A tryptophan in the C-terminal loop of the target offers a binder a broad aromatic face, beside a helical surface that mixes charged and nonpolar side chains. The target is an antitoxin Xre/MbcA/ParS-like toxin-binding domain-containing protein, possibly just one domain of it, and the binder is a nanobody. All structures and binding effects described here are predicted by computation, and none is measured.

Target sequence: MDILKLDTKTQSNLTLQLFKILENWHLEDIEQLKLLDLYGVIKPRHLCLYKNLYKLFDFDERLIKRTEIILGVSESLGTTFPINKEYGAIWLKRPVKKFKHKTPLELMLSGDTGMMRVWYFLDCTQGWKN

Starting nanobody: EVQLVESGGGLVQPGGSLRLSCAASGRTFSIYAYGWFRQAPGQEREFVALILEPGGFTDYSDSAKGRFTISRDNAKNTVYLQMNSLKPEDTGVYFCAAPLSPRSPEAYWGQGTQVTVSS

Predicted structure:
């Protein structure tokens, strides 16, 4: 997906979709900012202005990449847990042996490497190995 | 658009070593992983190694584990495959790949570089 080629209306719809995912994962505003790589850029008390489109994100390369990862993880969770969509949110908060008993959320909050490792675990380039 | 160019292939004796390079250009910001694949004549293209972007987590095929190392130089937008203890069965055309997106089965592919392991 190439967000840089999207018009403002489509970017606004993407913003709403993004926050629907983050809210469905039951994340605090600070956690949401960390996954967006906006912690320290947007104050937690101001995040609601972006959720309601009173303020609009400037989708720079950093935010685009974080958005694509979050959408990808959400889609992969939906494929992995198709019957009970809440189990994806639960899974993010459960220790996983392959992550040295850290939770997937802990990895994702630690930065880009952790986010990509969770995504890889769920899906994307895993098919290359077969 | 992303463009990938492999280099470093050649003829090497069994037990030898070779380092392949894959130079990436274009919209490389959007790349989430690089992979190396190989294809012997009359065979399907097979996975060799991958490296995730960023942070450098790597994974390997069973035949590559312990002998090959994938790495990346972020400043040069270049991915490497260090191949040690080469065997005749490693002979083939080696391709660098990057997925078009993490959700797509499609990838950007280089044109390949020939590796021949023969006495």
């Amino acid at each position: 997906m190439d967000i840089l080629k999207l018009d403002t209306k489509t970017q606004s719809n993407l913003t709403l979709q993004l926050f629907k995912i983050l809210e469905n994962w039951h994340l605090e505003d600070i956690e949401q900012l960390k996954l967006l790589d906006l912690y320290g850029v947007i104050k937690p008390r101001h995040l609601c202005l972006y959720k309601n489109l009173y303020k609009l994100f400037d989708f720079d390369e950093r935010l685009i990449k974080r958005t694509e990862i979050i959408l990808g993880v959400s889609e992969s969770l939906g494929t992995t847990f198709p019957i009970n969509k809440e189990y994806g949110a639960i899974w993010l908060k459960r220790p996983v042996k392959k992550f040295k008993h850290k939770t997937p959320l802990e990895l994702m909050l630690s930065g880009d490497t952790g986010m990509m490792r969770v995504w890889y675990f769920l899906d994307c380039t895993q098919g290359w190995k077969n | 658009e992303v463009q990938l160019v492999e280099s470093g292939g050649g003829l090497v004796q069994p037990g030898g070593s070779l380092r392949l390079s894959c130079a990436a250009s274009g919209r490389t910001f959007s790349i989430y992983a690089y992979g190396w694949f190989r294809q012997a004549p009359g065979q399907e293209r097979e996975f060799v190694a991958l490296i995730l972007e960023p942070g450098g987590f790597t994974d390997y095929s069973d035949s590559a584990k312990g002998r090959f190392t994938i790495s990346r130089d972020n400043a040069k937008n270049t991915v490497y495959l260090q191949m040690n203890s080469l065997k005749p069965e490693d002979t083939g055309v080696y391709f660098c790949a990057a997925p078009l997106s993490p959700r797509s089965p499609e990838a950007y592919w280089g044109q390949g570089t020939q590796v021949t392991v023969s006495s």

Numbering is sequential along each chain, with no antibody scheme. The binder residues discussed lie within 27–59 and 97–109, and all other numbers belong to the target.

The tryptophan is W128, initially met by the binder's framework residues F37 and F47 and by P99 of CDR3. CDR2 covers the target helix bearing M116, R117 and Y120, while CDR1 lies along the helix bearing E61, K65 and E68. Each step alters the baseline, the best design so far.

The first step is P54→L in CDR2, and the modelled interface deteriorates. Proline rests against the target's D112, whereas the leucine variant has no reliable pose. A compact ring that restrains the backbone may suit this loop better than a longer, flexible side chain.

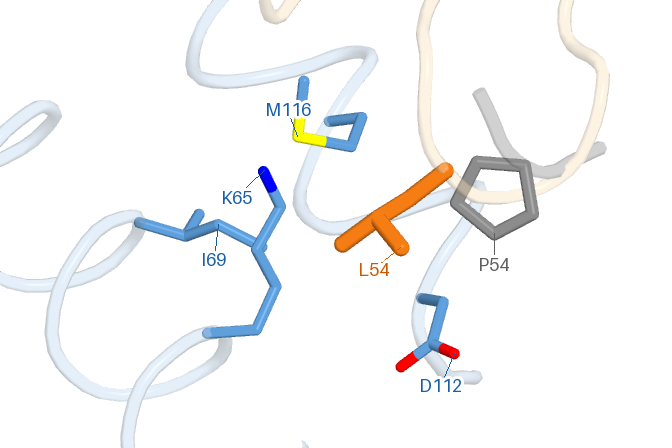
P54→L near target K65, I69, D112 and M116, with the old side chain gray, the new one orange and target residues blue. Dashes in these pictures mark polar contacts in a single prediction; a bond that most other predictions lack is treated as absent in the text.

G35→D/F57→L brings a large predicted loss. G35 in CDR1 only grazes the target's W128, and F57 in CDR2 lies against R117 and Y120. The variant cannot be placed with confidence. A carboxylate confined near the tryptophan could be costly, but the two changes cannot be judged separately.

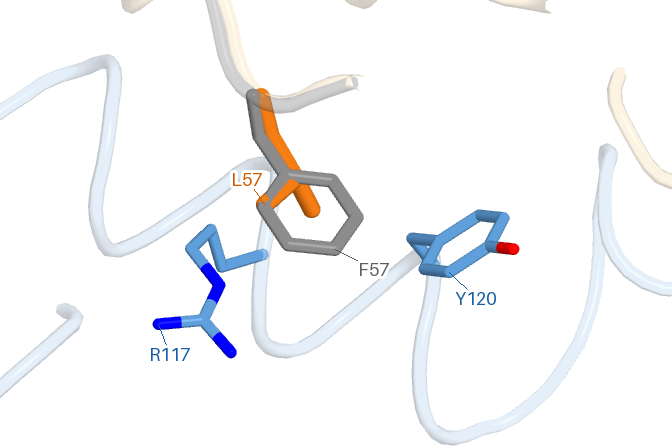
F57→L beside target R117 and Y120, with the variant laid onto the earlier pose.

With F57→Y, the prediction is essentially unchanged, and the baseline stays. Tyrosine keeps the ring contacts with the target's R117 and Y120, and the binder's P54 now reaches K65. The added hydroxyl finds no hydrogen-bond partner on the target.

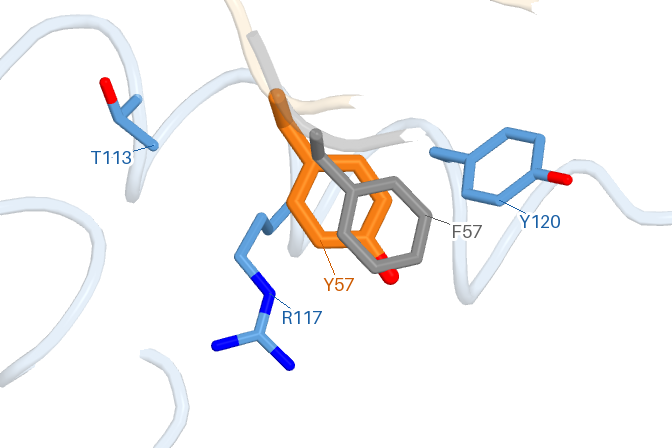
F57→Y beside target T113, R117 and Y120.

F29→S in CDR1 is computed to be about neutral and is not kept. Phenylalanine covers the target's E61, I64 and K65, while serine hydrogen-bonds to E61. The pose shifts, bringing the binder's Y32 against I69 and P102 against E68 and W119, although D59 loses its packing with K129. These exchanges may offset the missing ring.

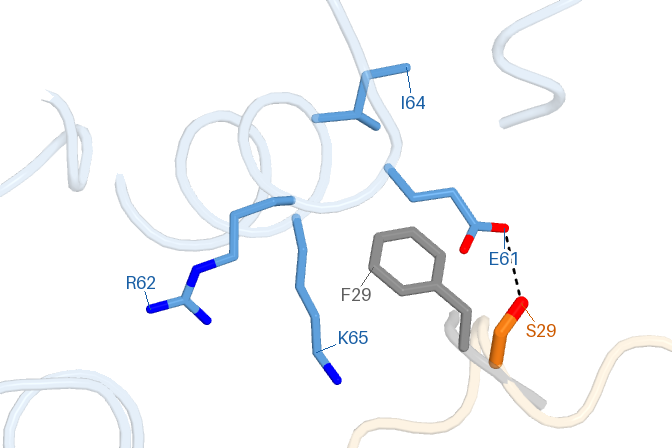
F29→S near target E61, R62, I64 and K65.

For G35→L, the modelled interface deteriorates sharply. Glycine sits at the edge of contact with the target's W128, and leucine leaves the pose uncertain. Both variants with a side chain here fare badly, which suggests that the absence of one leaves room for the tryptophan or preserves the nanobody's local shape.

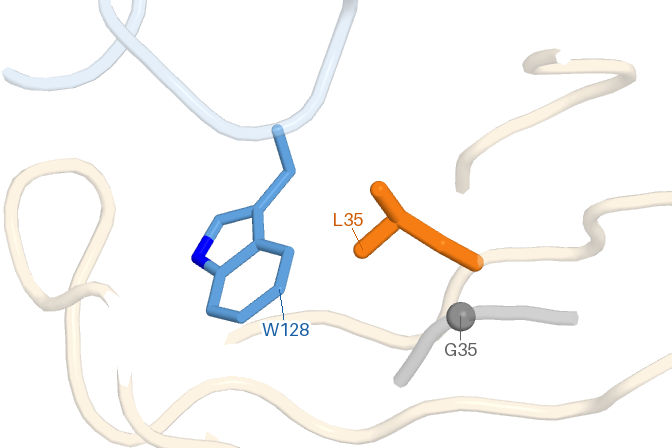
G35→L beside target W128.

Y32→S in CDR1 is computed to be strongly unfavorable. The tyrosine lies against the target's K65, E68 and W119 and hydrogen-bonds to E68. No dependable pose emerges with serine, which retains a hydroxyl but probably lacks the reach and surface to bridge the two helices.

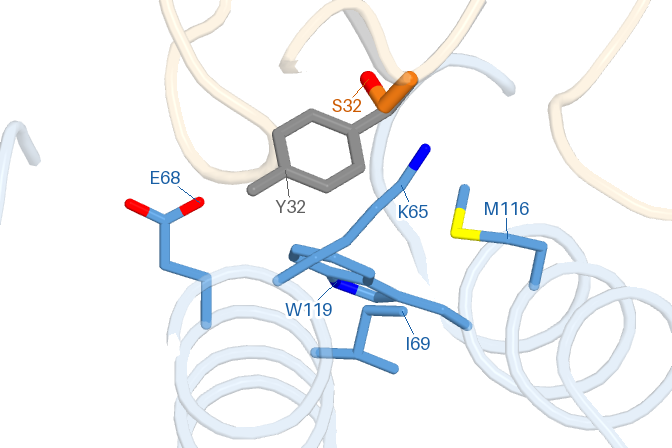
Y32→S near target K65, E68 and W119, with the variant laid onto the earlier pose.

R27→K/F29→Y, both in CDR1, gives a large predicted gain and becomes the baseline. Position 27 only skims the target's D2 with either side chain. Residue 29 exchanges its packing along E61, I64 and K65 for contact and a hydrogen bond with D2, and its backbone bonds to K65. The binder's Y32 also gains a bond to the backbone of C124. The contacts point toward the new tyrosine, but this step alone cannot divide the credit.

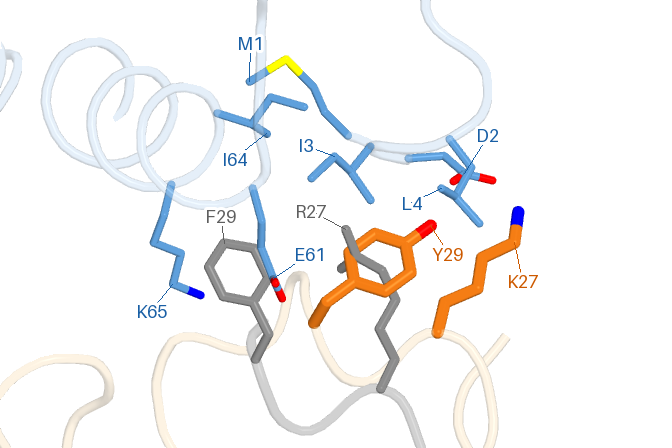
R27→K/F29→Y near target D2, E61, I64 and K65.

After G55→Y/P99→R, the modelled interface deteriorates greatly. In CDR2, glycine's backbone bond to the target's T113 gives way to tyrosine contacts with K65, I69, D112 and M116. In CDR3, arginine keeps proline's contact with W128 and adds a salt bridge to D123 and hydrogen bonds to T125 and the G127 backbone. Against these additions, the pose shifts, and the backbones of the binder's Y29 and I31 lose their bonds to K65.

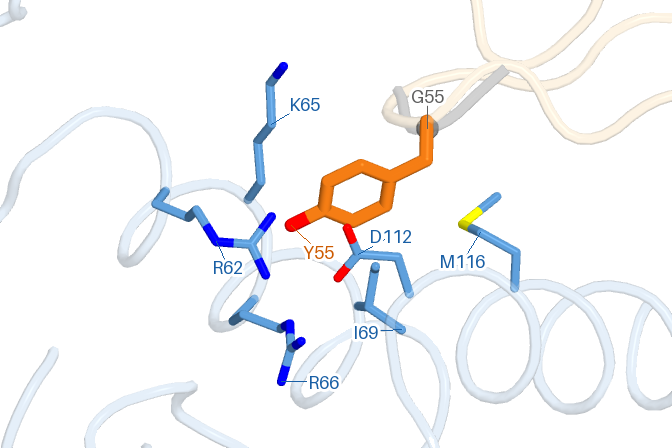
G55→Y near target K65, I69, D112 and M116, with the old binder laid onto the new pose.

P99→R alone is computed to be favorable and is carried forward. Where proline meets only the target's W128, arginine lies against both W119 and W128 and forms a salt bridge with D123. Its long chain and flat, cationic tip suit a site combining aromatic rings with an acid. As the pose adjusts, the binder's A33 reaches W128, and Y32 moves from W119 and C124 to K65 and I69. The comparison implicates G55→Y in the preceding loss, perhaps because the loop needs glycine's small size or backbone freedom.

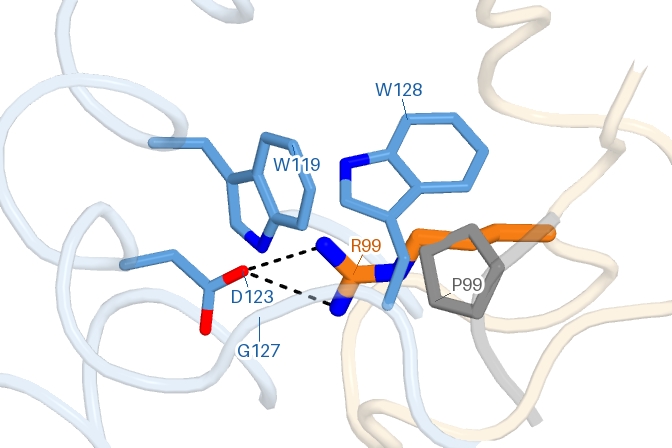
P99→R among target W119, D123, G127 and W128.

A large predicted loss follows R103→W in CDR3. Arginine forms salt bridges with the target's E68 and E75 while lying against L71. Tryptophan touches E68 and L71 but cannot pair with either charge. The binder's Y32 gains a hydrogen bond to E68, apparently poor compensation for removing a cation from this acidic patch.

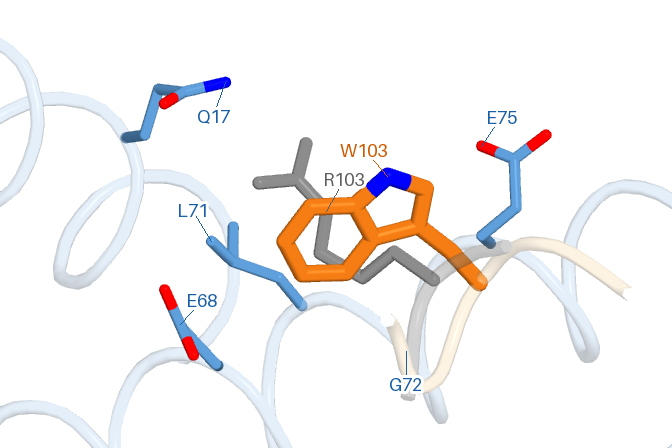
R103→W beside target E68, L71, G72 and E75.

Y32→K is computed to be unfavorable. Tyrosine now rests on the target's K65 and I69, whereas lysine merely brushes E68 and M116, forming no salt bridge. The binder also loses backbone bonds from I31 to K65 and from G55 to T113. Together with the serine result, this suggests a need for the ring's broad surface.

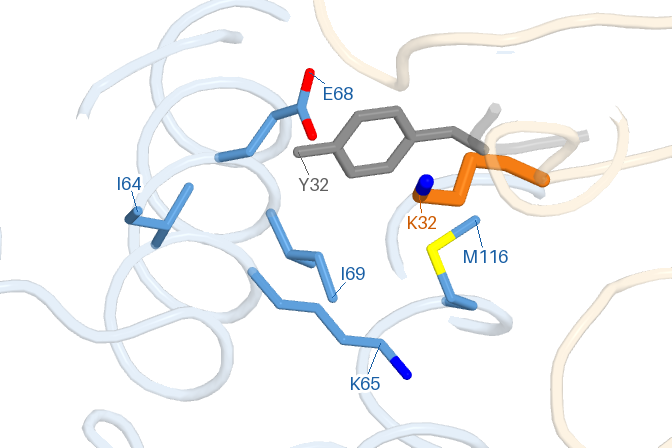
Y32→K near target K65, E68, I69 and M116.

When Y29→F restores the original residue, the modelled interface deteriorates severely. Tyrosine holds the target's K65 through its backbone, but phenylalanine makes no lasting contact. The pose shifts, and the binder's I31 and Y32 also let go of K65. Since K27 remains, this isolates the value of the hydroxyl in this baseline. The contacts do not explain it directly, although it may help position CDR1.

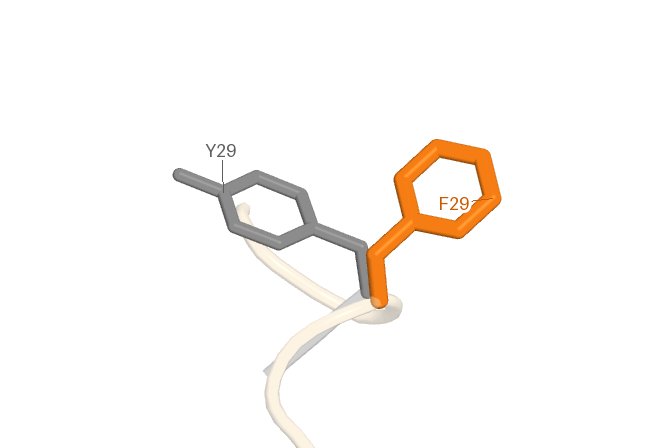
Y29→F with the old binder laid onto the new pose and no target residue close enough to draw.

E106→Q in CDR3 leaves the prediction about level and is not adopted. Glutamate is only marginally in touch with the target's K129. Glutamine hydrogen-bonds to the backbone of N130, and the binder's W109 also bonds to that residue. Polar contacts at an exposed chain end may be worth little more than the water they replace.

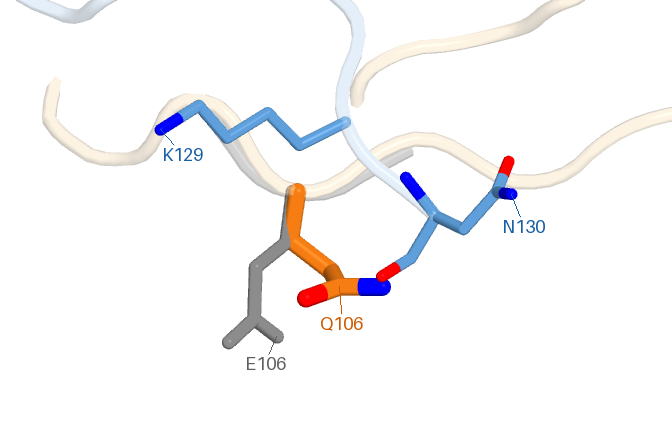
E106→Q beside target K129 and N130.

With F57→V, the modelled interface improves, and valine joins the baseline. Phenylalanine spans the target's R117 and Y120, while valine keeps R117 and exchanges Y120 for T113. The binder's P54 gains contact with K65. An aromatic ring is thus dispensable here, and a short, branched side chain may let CDR2 sit more snugly on the helix.

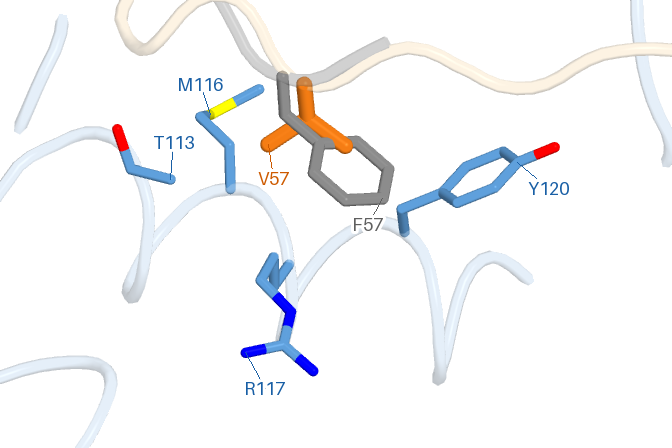
F57→V near target T113, M116, R117 and Y120.

P54→L, tried on this baseline, produces a large predicted loss. Proline now nestles among the target's K65, I69, D112 and M116. Leucine keeps these contacts except I69, but the backbones of the binder's Y29 and I31 lose K65. A poorer fit in CDR2 seems to disturb neighboring CDR1.

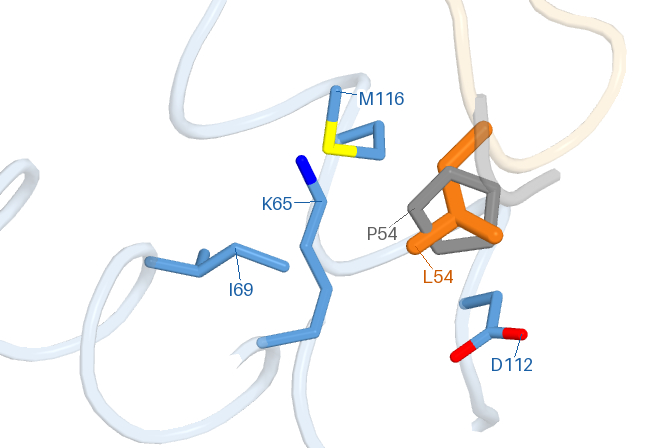
P54→L among target K65, I69, D112 and M116.

Y29→F/E106→T is computed to be highly unfavorable. In the baseline, Y29 meets the target's E61 and bonds to K65 through its backbone, while E106 scarcely reaches K129. The variant's pose is too uncertain to interpret. The earlier result for Y29→F alone could account for the loss, leaving threonine's effect unknown.

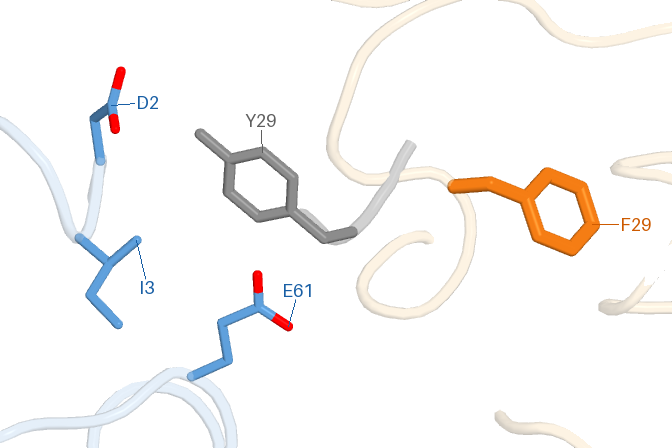
Y29→F near target D2, I3 and E61, with the variant laid onto the earlier pose.

The modelled interface deteriorates markedly with P54→Y. Tyrosine retains all of proline's target neighbors and adds hydrogen bonds to R62 and D112. Yet the binder's Y29 and I31 again lose their backbone bonds to K65, and P102 leaves I69. As with leucine, extra bulk or lost rigidity appears to cost more in the surrounding loops than it earns locally.

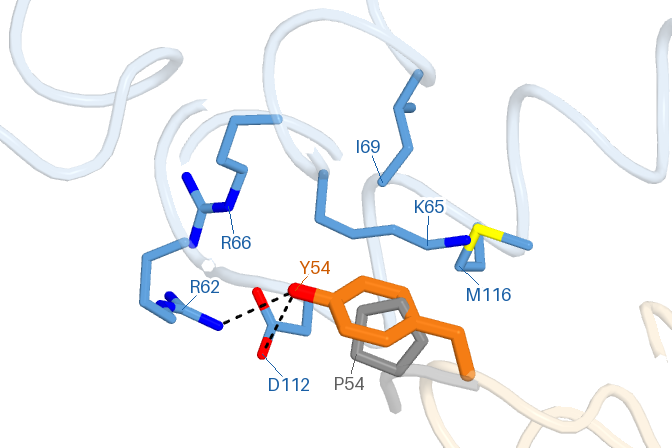
P54→Y near target R62, K65, I69, D112 and M116.

Y34→L in CDR1 yields a predicted loss. Neither side chain does more than graze the target's W128. The binder's F47 gains contact with that tryptophan, but Y29 loses its bond to K65, L52 leaves W119 and P102 leaves E68. The effect is probably indirect, with tyrosine supporting the arrangement of the loops.

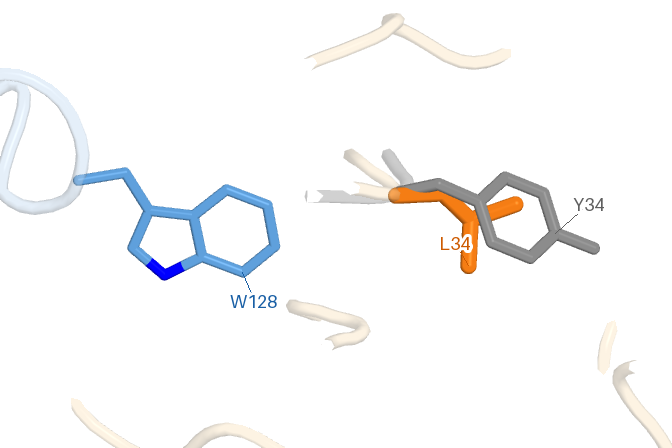
Y34→L beside target W128.

The best design overall carries R27→K/F29→Y/F57→V/P99→R. Its interface is confidently modelled and represents a large predicted gain over the start.

Final nanobody: EVQLVESGGGLVQPGGSLRLSCAASGKTYSIYAYGWFRQAPGQEREFVALILEPGGVTDYSDSAKGRFTISRDNAKNTVYLQMNSLKPEDTGVYFCAARLSPRSPEAYWGQGTQVTVSS

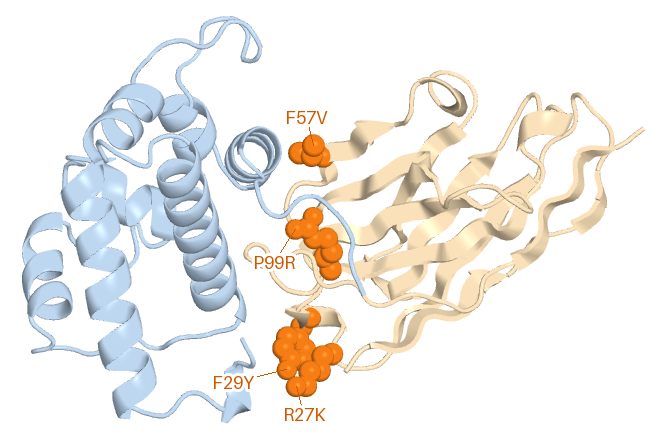
The final complex, with the target pale blue, the binder pale orange and side chains that differ from the start as orange spheres.

The predictions favor a binder that encloses the target's W128, here with A33, F37, L50, A97, R99, A107 and W109, while keeping glycine at 35. They favor arginine where the target presents acids, at 99 for D123 and at 103 for E68 and E75. Along the target helix from T113 to Y120, the preferred CDR2 offers nonpolar L50 and L52, compact P54, G55 and V57, and a hydrogen bond from D59 to Y120. In CDR1, the predictions favor tyrosine at 29, 32 and 34, with the backbone of 29 and 31 bonded to the target's K65.

The changes to avoid are added bulk at binder positions 35, 54 and 55, removal of the charge at 103, loss of the rings at 32 and 34, and a return to phenylalanine at 29. New contacts alone are a poor guide on this target, since several variants acquire them while releasing K65 and are computed to be unfavorable.